Antibody Fv designs against an aromatic-ring-hydroxylating dioxygenase beta subunit

The target is aromatic-ring-hydroxylating dioxygenase subunit beta from Sulfolobaceae: MNIQELFYHIYNFEITEAELLDAEDYNRWLMLLDDDYEYYIIEGETRQGKKLDFSNRKLLFYADKSKWKLFIDRLLSSYGWSYQYAQTKTRRIVGNIRILERKENNVVYVTSNILVLRFNAEDIKEYPTLISGKREDTLRIYGDNEVKIVKRIVYLDSTSYPSYNLYFPL

The starting Fv, numbered sequentially along each chain: VH: QVQLVQSGAEVKKPGASVKVSCKASGYIFIAYPIHWVRQAPGQGLEWMGYIDPYIGITKYNEKFKGKATMTSDTSASTAYMELSSLRSDDTAVYYCARDVGPALFFIYWGQGTTVTVSS VL: DIVMTQSPSTLSASVGDRVTITCKASQSVYSFLAWYQQKPGKAPKLLISDASILQSGVPSRFSGSGSGTEFTLTISSLQPDDFATYFCQQTYDFPLTFGQGTKLEIK

Predicted complex (target, then binder):
């Protein structure tokens, strides 16, 4: 696969993931995750003094595939109905998608920006809650051009982000 | 800012009932279950159950079925827990707490309501 | 029910000490464990979620580790404000259950 075909497949994958999450198709979204999937949310860079520094970033959230499956099973159960109903609309905008590196064993490193708009169906809010950040993805391409996420690191732009918004995939 | 404000302390006789309130503010009330946790004097914490205020579904710890009744009033953003047929071993501090979605740990707690049952 | 057992029940220590509190689950709870601090007359305060994730505003001297059935809370250099009771809670399955508590006292 040449680099242009690879980018097209990666782009479509990133968009498909966002569409599945916005459609709340969590079971199909789980199928996009590699068995060894790891997910990190890290505190966005606040300049330490005068320069960008990622070395001492606070870990805000971690999950593997089984943890997401447990959370999703809860969301689909009677426990999660308040939560799902009140936050029934999201719009994910994925942009600035760039292939950083193509590795052996069909591994690809990809960066993107993520913006999630969350609308509460039960509230007369004039504007959505906004969540923005940078994502660093490790993707694996399998023999039939199937793509899976092996690792996602999300660098959130705000450290005052309400904790309840961290328990949804970004 | 998320807040849970509970009703004041209660002193009751054995056999009476008590209804503790938990008024929520700073978030969309129907978006999160409210949990109840008790702490007997000098003892640890016991999870009593939750109410999902959107459709009124409750889940009780089996230990408290028949003792506790959890309800909510969406228009008042308030959850309630009623204890019936009070006994001296129902003397405890009762907390309401809100989870953060599917994670089932509690960042937001009410200040606690002391219920004292004495003859 | 998943039984959570803390040890020790009471711990005497001095300012500056490194202290470790353990929590054992009767079955695997994977990484679904929280730690709370409680001072007399106050509601519990969440310190750590998901076994090891430090909550916002909690001093970095607190850390958590473990998975499966055994978990530890560590305070690397004890401060006067840290004398309190500590609870673990499994967040894996209903009914939610807490450890019986560890009281950290000044020596």
């Amino acid at each position: 696969m040449n680099i242009q075909e690879l980018f097209y497949h990666i782009y479509n994958f990133e968009i498909t993931e966002a569409e599945l999450l916005d459609a709340e198709d969590y079971n199909r979204w789980l199928m996009l995750l590699d068995d060894d999937y790891e997910y990190y949310i890290i505190e966005g860079e606040t300049r330490q003094g005068k320069k960008l520094d990622f070395s001492n970033r606070k870990l805000l959230f971690y999950a593997d595939k089984s943890k997401w499956k447990l959370f999703i099973d809860r969301l689909l159960s009677s426990y999660g109905w308040s939560y799902q109903y009140a936050q029934t609309k999201t719009r994910r905008i994925v942009g600035n998608i760039r292939i950083l590196e193509r590795k052996e064993n069909n591994v690809v490193y990809v960066t993107s920006n993520i913006l999630v708009l969350r609308f509460n169906a039960e509230d007369i809010k004039e504007y959505p809650t906004l969540i923005s950040g940078k994502r660093e993805d490790t993707l694996r391409i399998y023999g039939d051009n199937e793509v899976k996420i092996v690792k996602r690191i999300v660098y959130l732009d705000s450290t005052s982000y309400p904790s309840y918004n961290l328990y949804f995939p970004l | 800012q998320v807040q849970l404000v509970q009703s004041g302390a209660e002193v009751k006789k054995p056999g009476a009932s008590v209804k503790v309130s938990c008024k929520a503010s700073g978030y969309i009330f129907i978006a999160y279950p409210i949990h109840w946790v008790r702490q007997a004097p000098g003892q640890g914490l016991e999870w009593m159950g939750y109410i999902d205020p959107y459709i009124g579904i409750t889940k009780y710890n089996e230990k408290f079925k028949g003792k506790a009744t959890m309800t909510s009033d969406t228009s008042a953003s308030t959850a309630y827990m009623e204890l019936s047929s009070l006994r001296s071993d129902d003397t405890a501090v009762y907390y309401c707490a809100r989870d953060v979605g599917p994670a089932l740990f509690f960042i937001y707690w009410g200040q606690g309501t002391t219920v004292t049952v004495s003859s | 029910d998943i039984v959570m057992t803390q040890s020790p029940s009471t711990l005497s220590a001095s300012v500056g000490d490194r202290v470790t509190i353990t929590c054992k689950a009767s079955q695997s709870v994977y990484s679904f464990l929280a730690w709370y601090q409680q001072k007399p007359g106050k509601a519990p305060k969440l310190l750590i979620s998901d076994a090891s994730i430090l909550q916002s505003g909690v001093p970095s001297r607190f850390s958590g580790s473990g998975s499966g059935t055994e978990f530890t809370l560590t305070i690397s250099s004890l401060q006067p404000d840290d004398f309190a009771t500590y609870f673990c809670q499994q967040t894996y399955d209903f009914p939610l259950t807490f450890g019986q508590g560890t009281k950290l006292e000044i020596k």

All structures and binding outcomes described here are computed predictions, and none has been measured.

The first mutant is heavy-chain G101L, in CDR-H3, where the glycine only grazes target Y79 and Y83. This variant is predicted to bind the target better. The leucine lies against both tyrosines, and heavy-chain D99 also comes to rest against target Y79. A hydrophobic side chain likely covers aromatic surface that glycine cannot reach. The mutant becomes the working design.

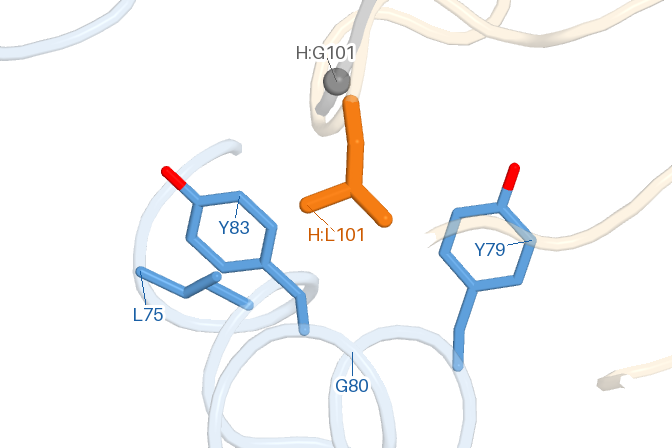
Heavy-chain G101L, with the old residue in gray, the new one in orange, and target L75, Y79, G80 and Y83 in blue. In every panel, a dashed line is a polar contact in that particular model; the text goes by what most predictions agree on, which may be fewer bonds.

Light-chain F32V replaces a CDR-L1 ring that touches K67, L70 and F71 on a target helix. The edit probably leaves the modelled Fv binding less tightly. Valine reaches only target L70, and heavy-chain P102 loses its packing against target R74. The thinner contact may be the cost in this background, though it does not prove that a ring is required. The edit is dropped.

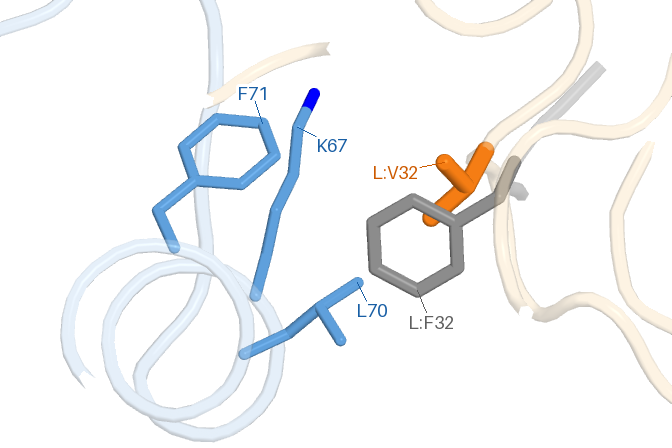
Light-chain F32V beside target K67, L70 and F71.

Light-chain I53V shortens a CDR-L2 side chain that rests on target L59 and L60. The model says this greatly weakens the interface. Valine holds target L60 but not L59, and heavy-chain Y32 and L101 both come away from target Y83. The extra carbon of isoleucine may help seat the whole Fv by spanning the two leucines, and isoleucine stays.

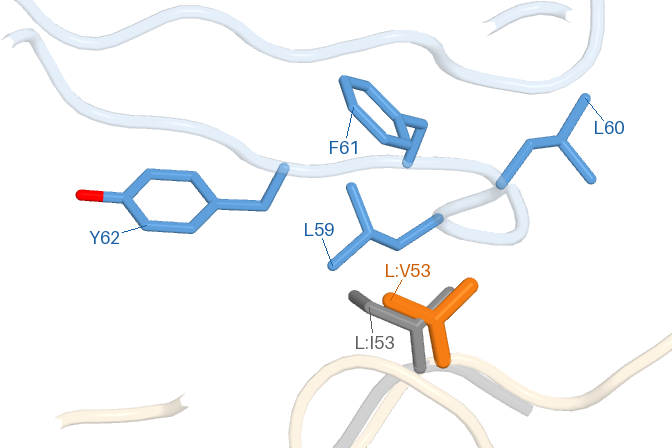
Light-chain I53V with target L59, L60, F61 and Y62.

Heavy-chain H35V changes a CDR-H1 histidine that hydrogen-bonds to target Y79 and lies against it. We'd expect binding to be weaker than the working design's. Valine makes no lasting target contact, probably because it is too short and has no polar group. New contacts from heavy-chain I30 and D52 to target S82 do not compensate, so histidine is kept.

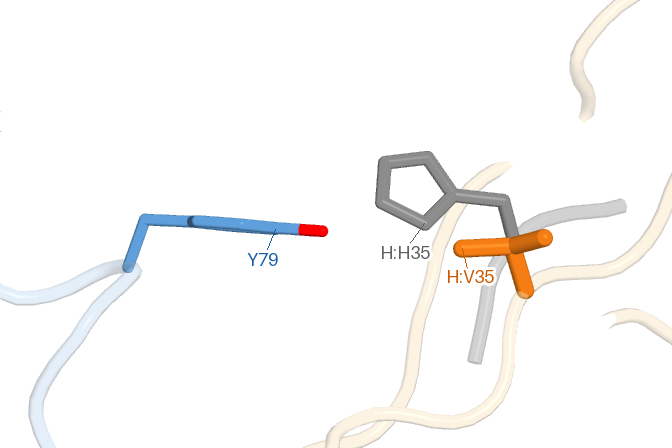
Heavy-chain H35V next to target Y79.

Heavy-chain I55K + light-chain F32V alters both the CDR-H2 isoleucine on target W81 and the phenylalanine on target K67, L70 and F71. Swapped into the working design, the pair severely impairs predicted binding. Lysine finds no stable partner, valine again touches only target L70, and CDR-H1 loses contacts with target Y79 and Y83. The drop exceeds that of light-chain F32V alone, suggesting that the lysine adds a cost of its own. Neither edit is kept.

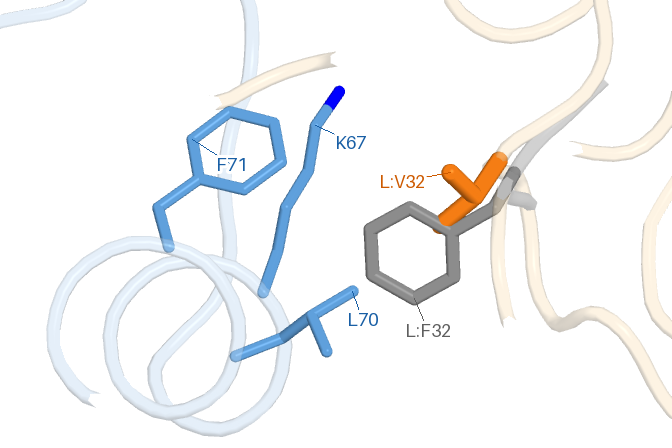
The light-chain F32V edit of this pair, with target K67, L70 and F71.

Heavy-chain L104I moves the branch point of a CDR-H3 side chain lying against target R74 and Y79. This variant is computed to bind worse. Isoleucine keeps both partners, but nearby heavy-chain P102 no longer packs against target R74. Branching closer to the backbone may disturb the fit of the loop. Leucine stays.

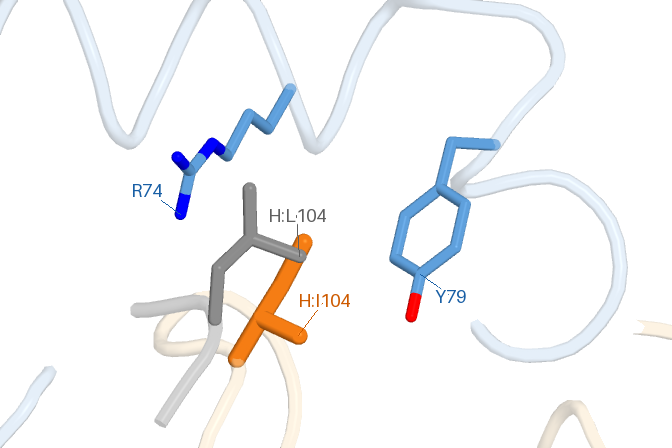
Heavy-chain L104I with target R74 and Y79.

Light-chain S31D replaces a CDR-L1 serine that has no consistent contact with the target. By prediction, it probably leaves the Fv binding more tightly. The aspartate meets target K67 in a salt bridge, and the backbone of light-chain L54 gains a hydrogen bond to target K58. The likely benefit is a second acid beside a lysine already paired with light-chain D50. The edit joins heavy-chain G101L in the working design.

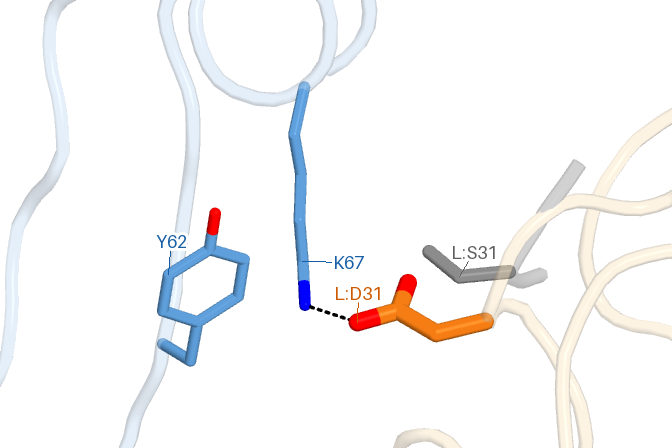
Light-chain S31D near target Y62 and K67.

Light-chain F32S puts a small polar residue in place of the ring on target K67, L70 and F71. The model says binding is about unchanged. Serine only brushes target L70, and the backbone of light-chain T91 loses its hydrogen bond to target R74. These contacts do not explain why serine is tolerated when valine is not, though the newly added light-chain D31 may make the ring less important. The working design keeps phenylalanine.

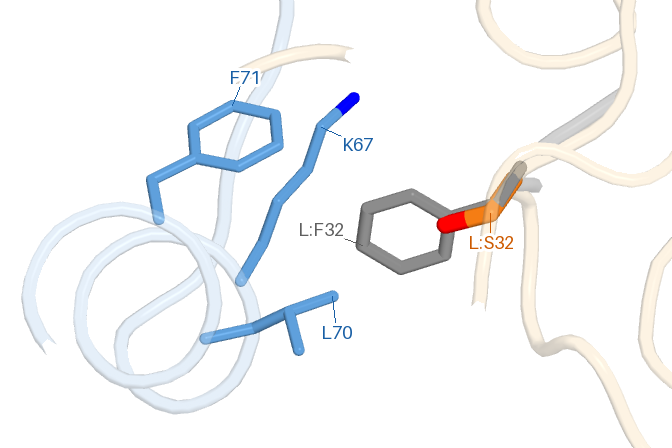
Light-chain F32S beside target K67, L70 and F71.

Heavy-chain A31F enlarges a CDR-H1 residue whose backbone hydrogen-bonds to that of target Y83. For this mutant we'd expect weaker binding than the working design's. The ring reaches target Y85, A86 and E122, but heavy-chain Y32 leaves target Y83, heavy-chain F105 leaves target Y164, and light-chain Q55 loses its bond to target S163. Making room for the ring seems to cost more than it gains, and alanine stays.

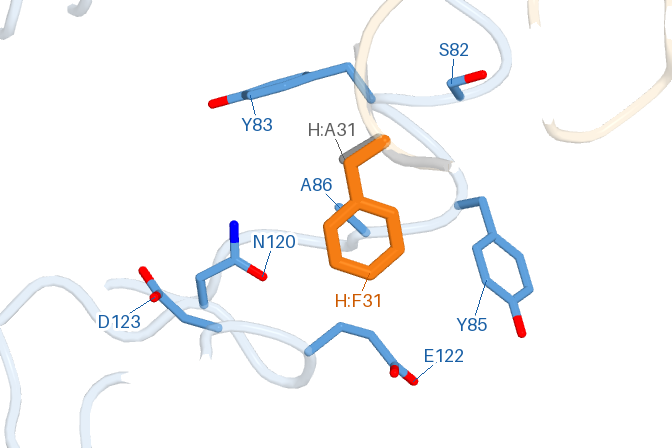
Heavy-chain A31F among target residues including Y83, Y85, A86 and E122.

Heavy-chain F105W enlarges the CDR-H3 ring that sits against target Y164 and Y167. Placed in the working design, it impairs computed binding. Tryptophan keeps both tyrosines and adds a hydrogen bond to target Y167, while light-chain D50 stops packing against that residue. The larger ring may crowd a site shared by the two chains, but the contacts give no clear answer. The edit is dropped.

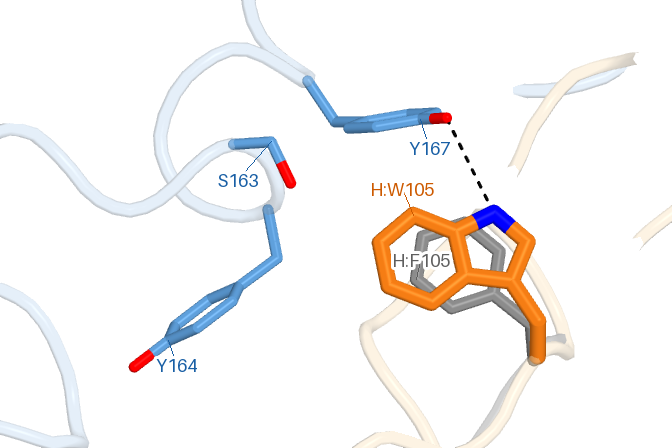
Heavy-chain F105W with target S163, Y164 and Y167.

Heavy-chain Y54W exchanges the CDR-H2 aromatic that touches target S82 and Y85. The variant is predicted to bind about equally well. Tryptophan has the same partners, so its added surface apparently brings little, while heavy-chain F105 slips off target Y164 and light-chain L54 loses its bond to target K58. Tyrosine is retained.

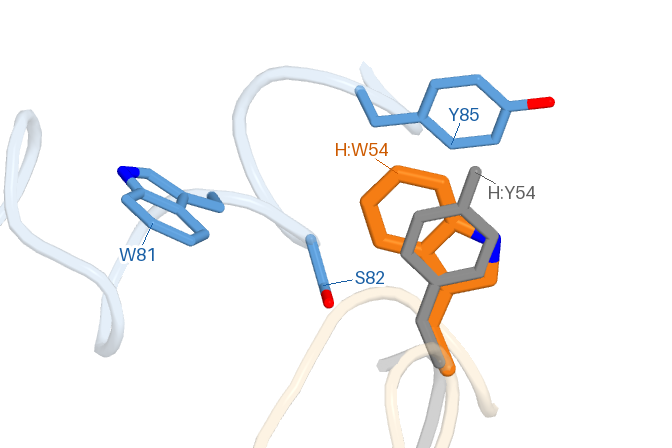
Heavy-chain Y54W near target W81, S82 and Y85.

Heavy-chain A31W + light-chain D50V changes the alanine backbone-bonded to target Y83, along with a CDR-L2 aspartate that forms a salt bridge with target K67 and a hydrogen bond with target Y167. The pair probably leaves the modelled Fv binding far less tightly. No reliable bound arrangement emerges, so new contacts cannot be assigned. Both the added bulk and the lost acid are plausible causes, and this mutant cannot separate them. Neither is carried forward.

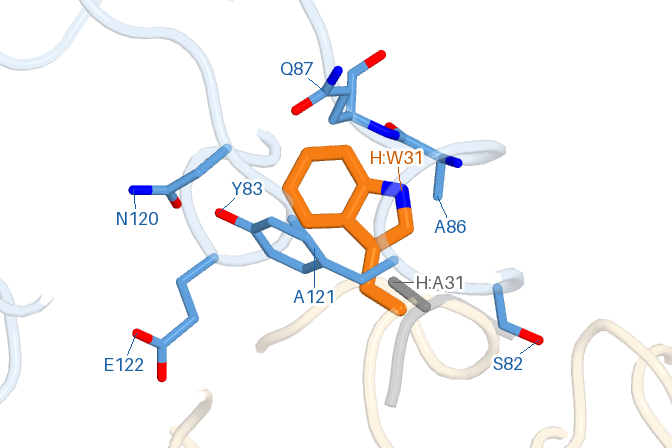
Heavy-chain A31W, with the mutant overlaid on the earlier design's pose, near target residues including S82, Y83, A86 and E122.

Heavy-chain Y54L + F105A replaces two rings, the first on target S82 and Y85 and the second on target Y164 and Y167. The model says the interface is much weaker. Leucine keeps the old partners, alanine loses touch with the target, and the Fv shifts, taking heavy-chain I28 and Y32 off target A121. That pattern hints at the missing phenylalanine, but neither edit is tested alone. Both are discarded.

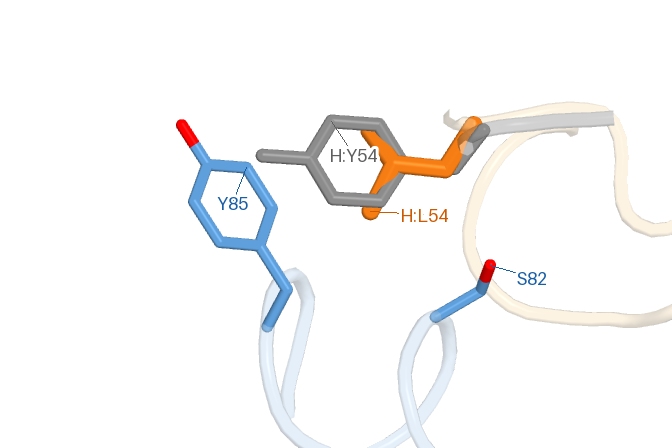
The heavy-chain Y54L edit of this pair, with target S82 and Y85.

Light-chain Q55T shortens a CDR-L2 residue that hydrogen-bonds to target S163. We'd expect binding on par with the working design's. Threonine instead leans on target Y164, and light-chain S56 bonds to the backbone of target S163, while light-chain L54 lets go of target K58. The gains and losses plausibly cancel, and glutamine stays.

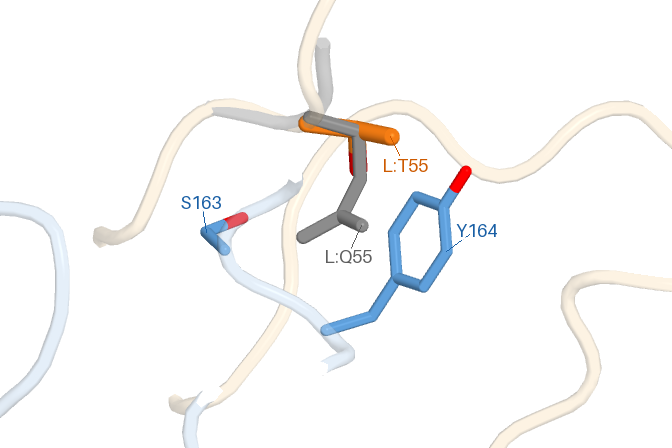
Light-chain Q55T beside target S163 and Y164.

Heavy-chain D52S + I57E edits two CDR-H2 residues, an aspartate hydrogen-bonded to target S82 and an isoleucine that hardly reaches target S78. Swapped into the working design, the pair boosts predicted binding. Serine preserves the bond to target S82 and glutamate adds one to target S78, although heavy-chain I55 comes off target W81. A polar partner for each target serine may explain the gain, but the credit belongs to the pair. Both edits are kept.

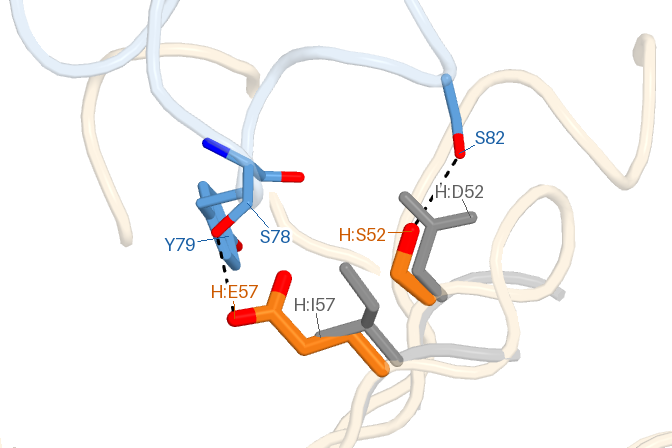
Heavy-chain D52S + I57E with target S78, Y79 and S82.

The best design overall carries heavy-chain D52S + I57E + G101L and light-chain S31D. It has a confidently modelled interface and is predicted to bind far better than the starting Fv.

Its sequence: VH: QVQLVQSGAEVKKPGASVKVSCKASGYIFIAYPIHWVRQAPGQGLEWMGYISPYIGETKYNEKFKGKATMTSDTSASTAYMELSSLRSDDTAVYYCARDVLPALFFIYWGQGTTVTVSS VL: DIVMTQSPSTLSASVGDRVTITCKASQSVYDFLAWYQQKPGKAPKLLISDASILQSGVPSRFSGSGSGTEFTLTISSLQPDDFATYFCQQTYDFPLTFGQGTKLEIK

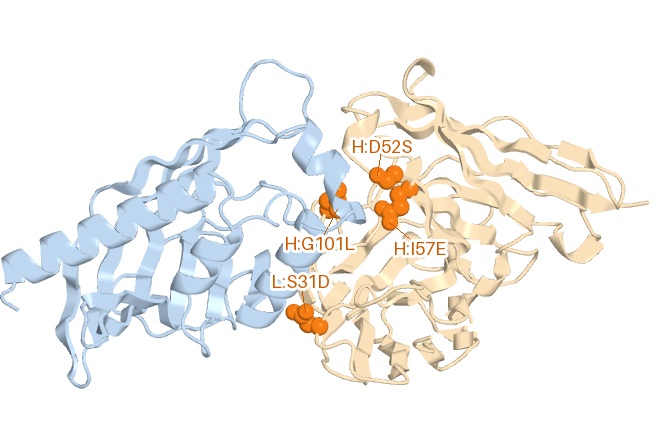
The whole final complex, with the target in pale blue, the Fv in pale orange and the side chains that differ from the start as orange spheres.

The predictions favor a binder that surrounds target Y79 and Y83, with leucines at heavy-chain 101 and 104 and a hydrogen-bonding histidine at heavy-chain 35. Around that core, they favor phenylalanine at heavy-chain 105 against target Y164 and Y167, and isoleucine at light-chain 53 across target L59 and L60. On the polar surfaces, they favor acids at light-chain 31 and 50 for target K67, and heavy-chain S52 together with E57 for target S82 and S78.

There is some predicted latitude for tryptophan at heavy-chain 54 and threonine at light-chain 55. Light-chain 32 is less clear, since serine is tolerated alongside light-chain D31 while valine is costly without it. The predictions argue against bulky rings at heavy-chain 31, valine at heavy-chain 35 and probably lysine at heavy-chain 55. They also warn against assuming that a similar side chain is safe, because light-chain I53V, heavy-chain L104I and heavy-chain F105W all lower computed binding.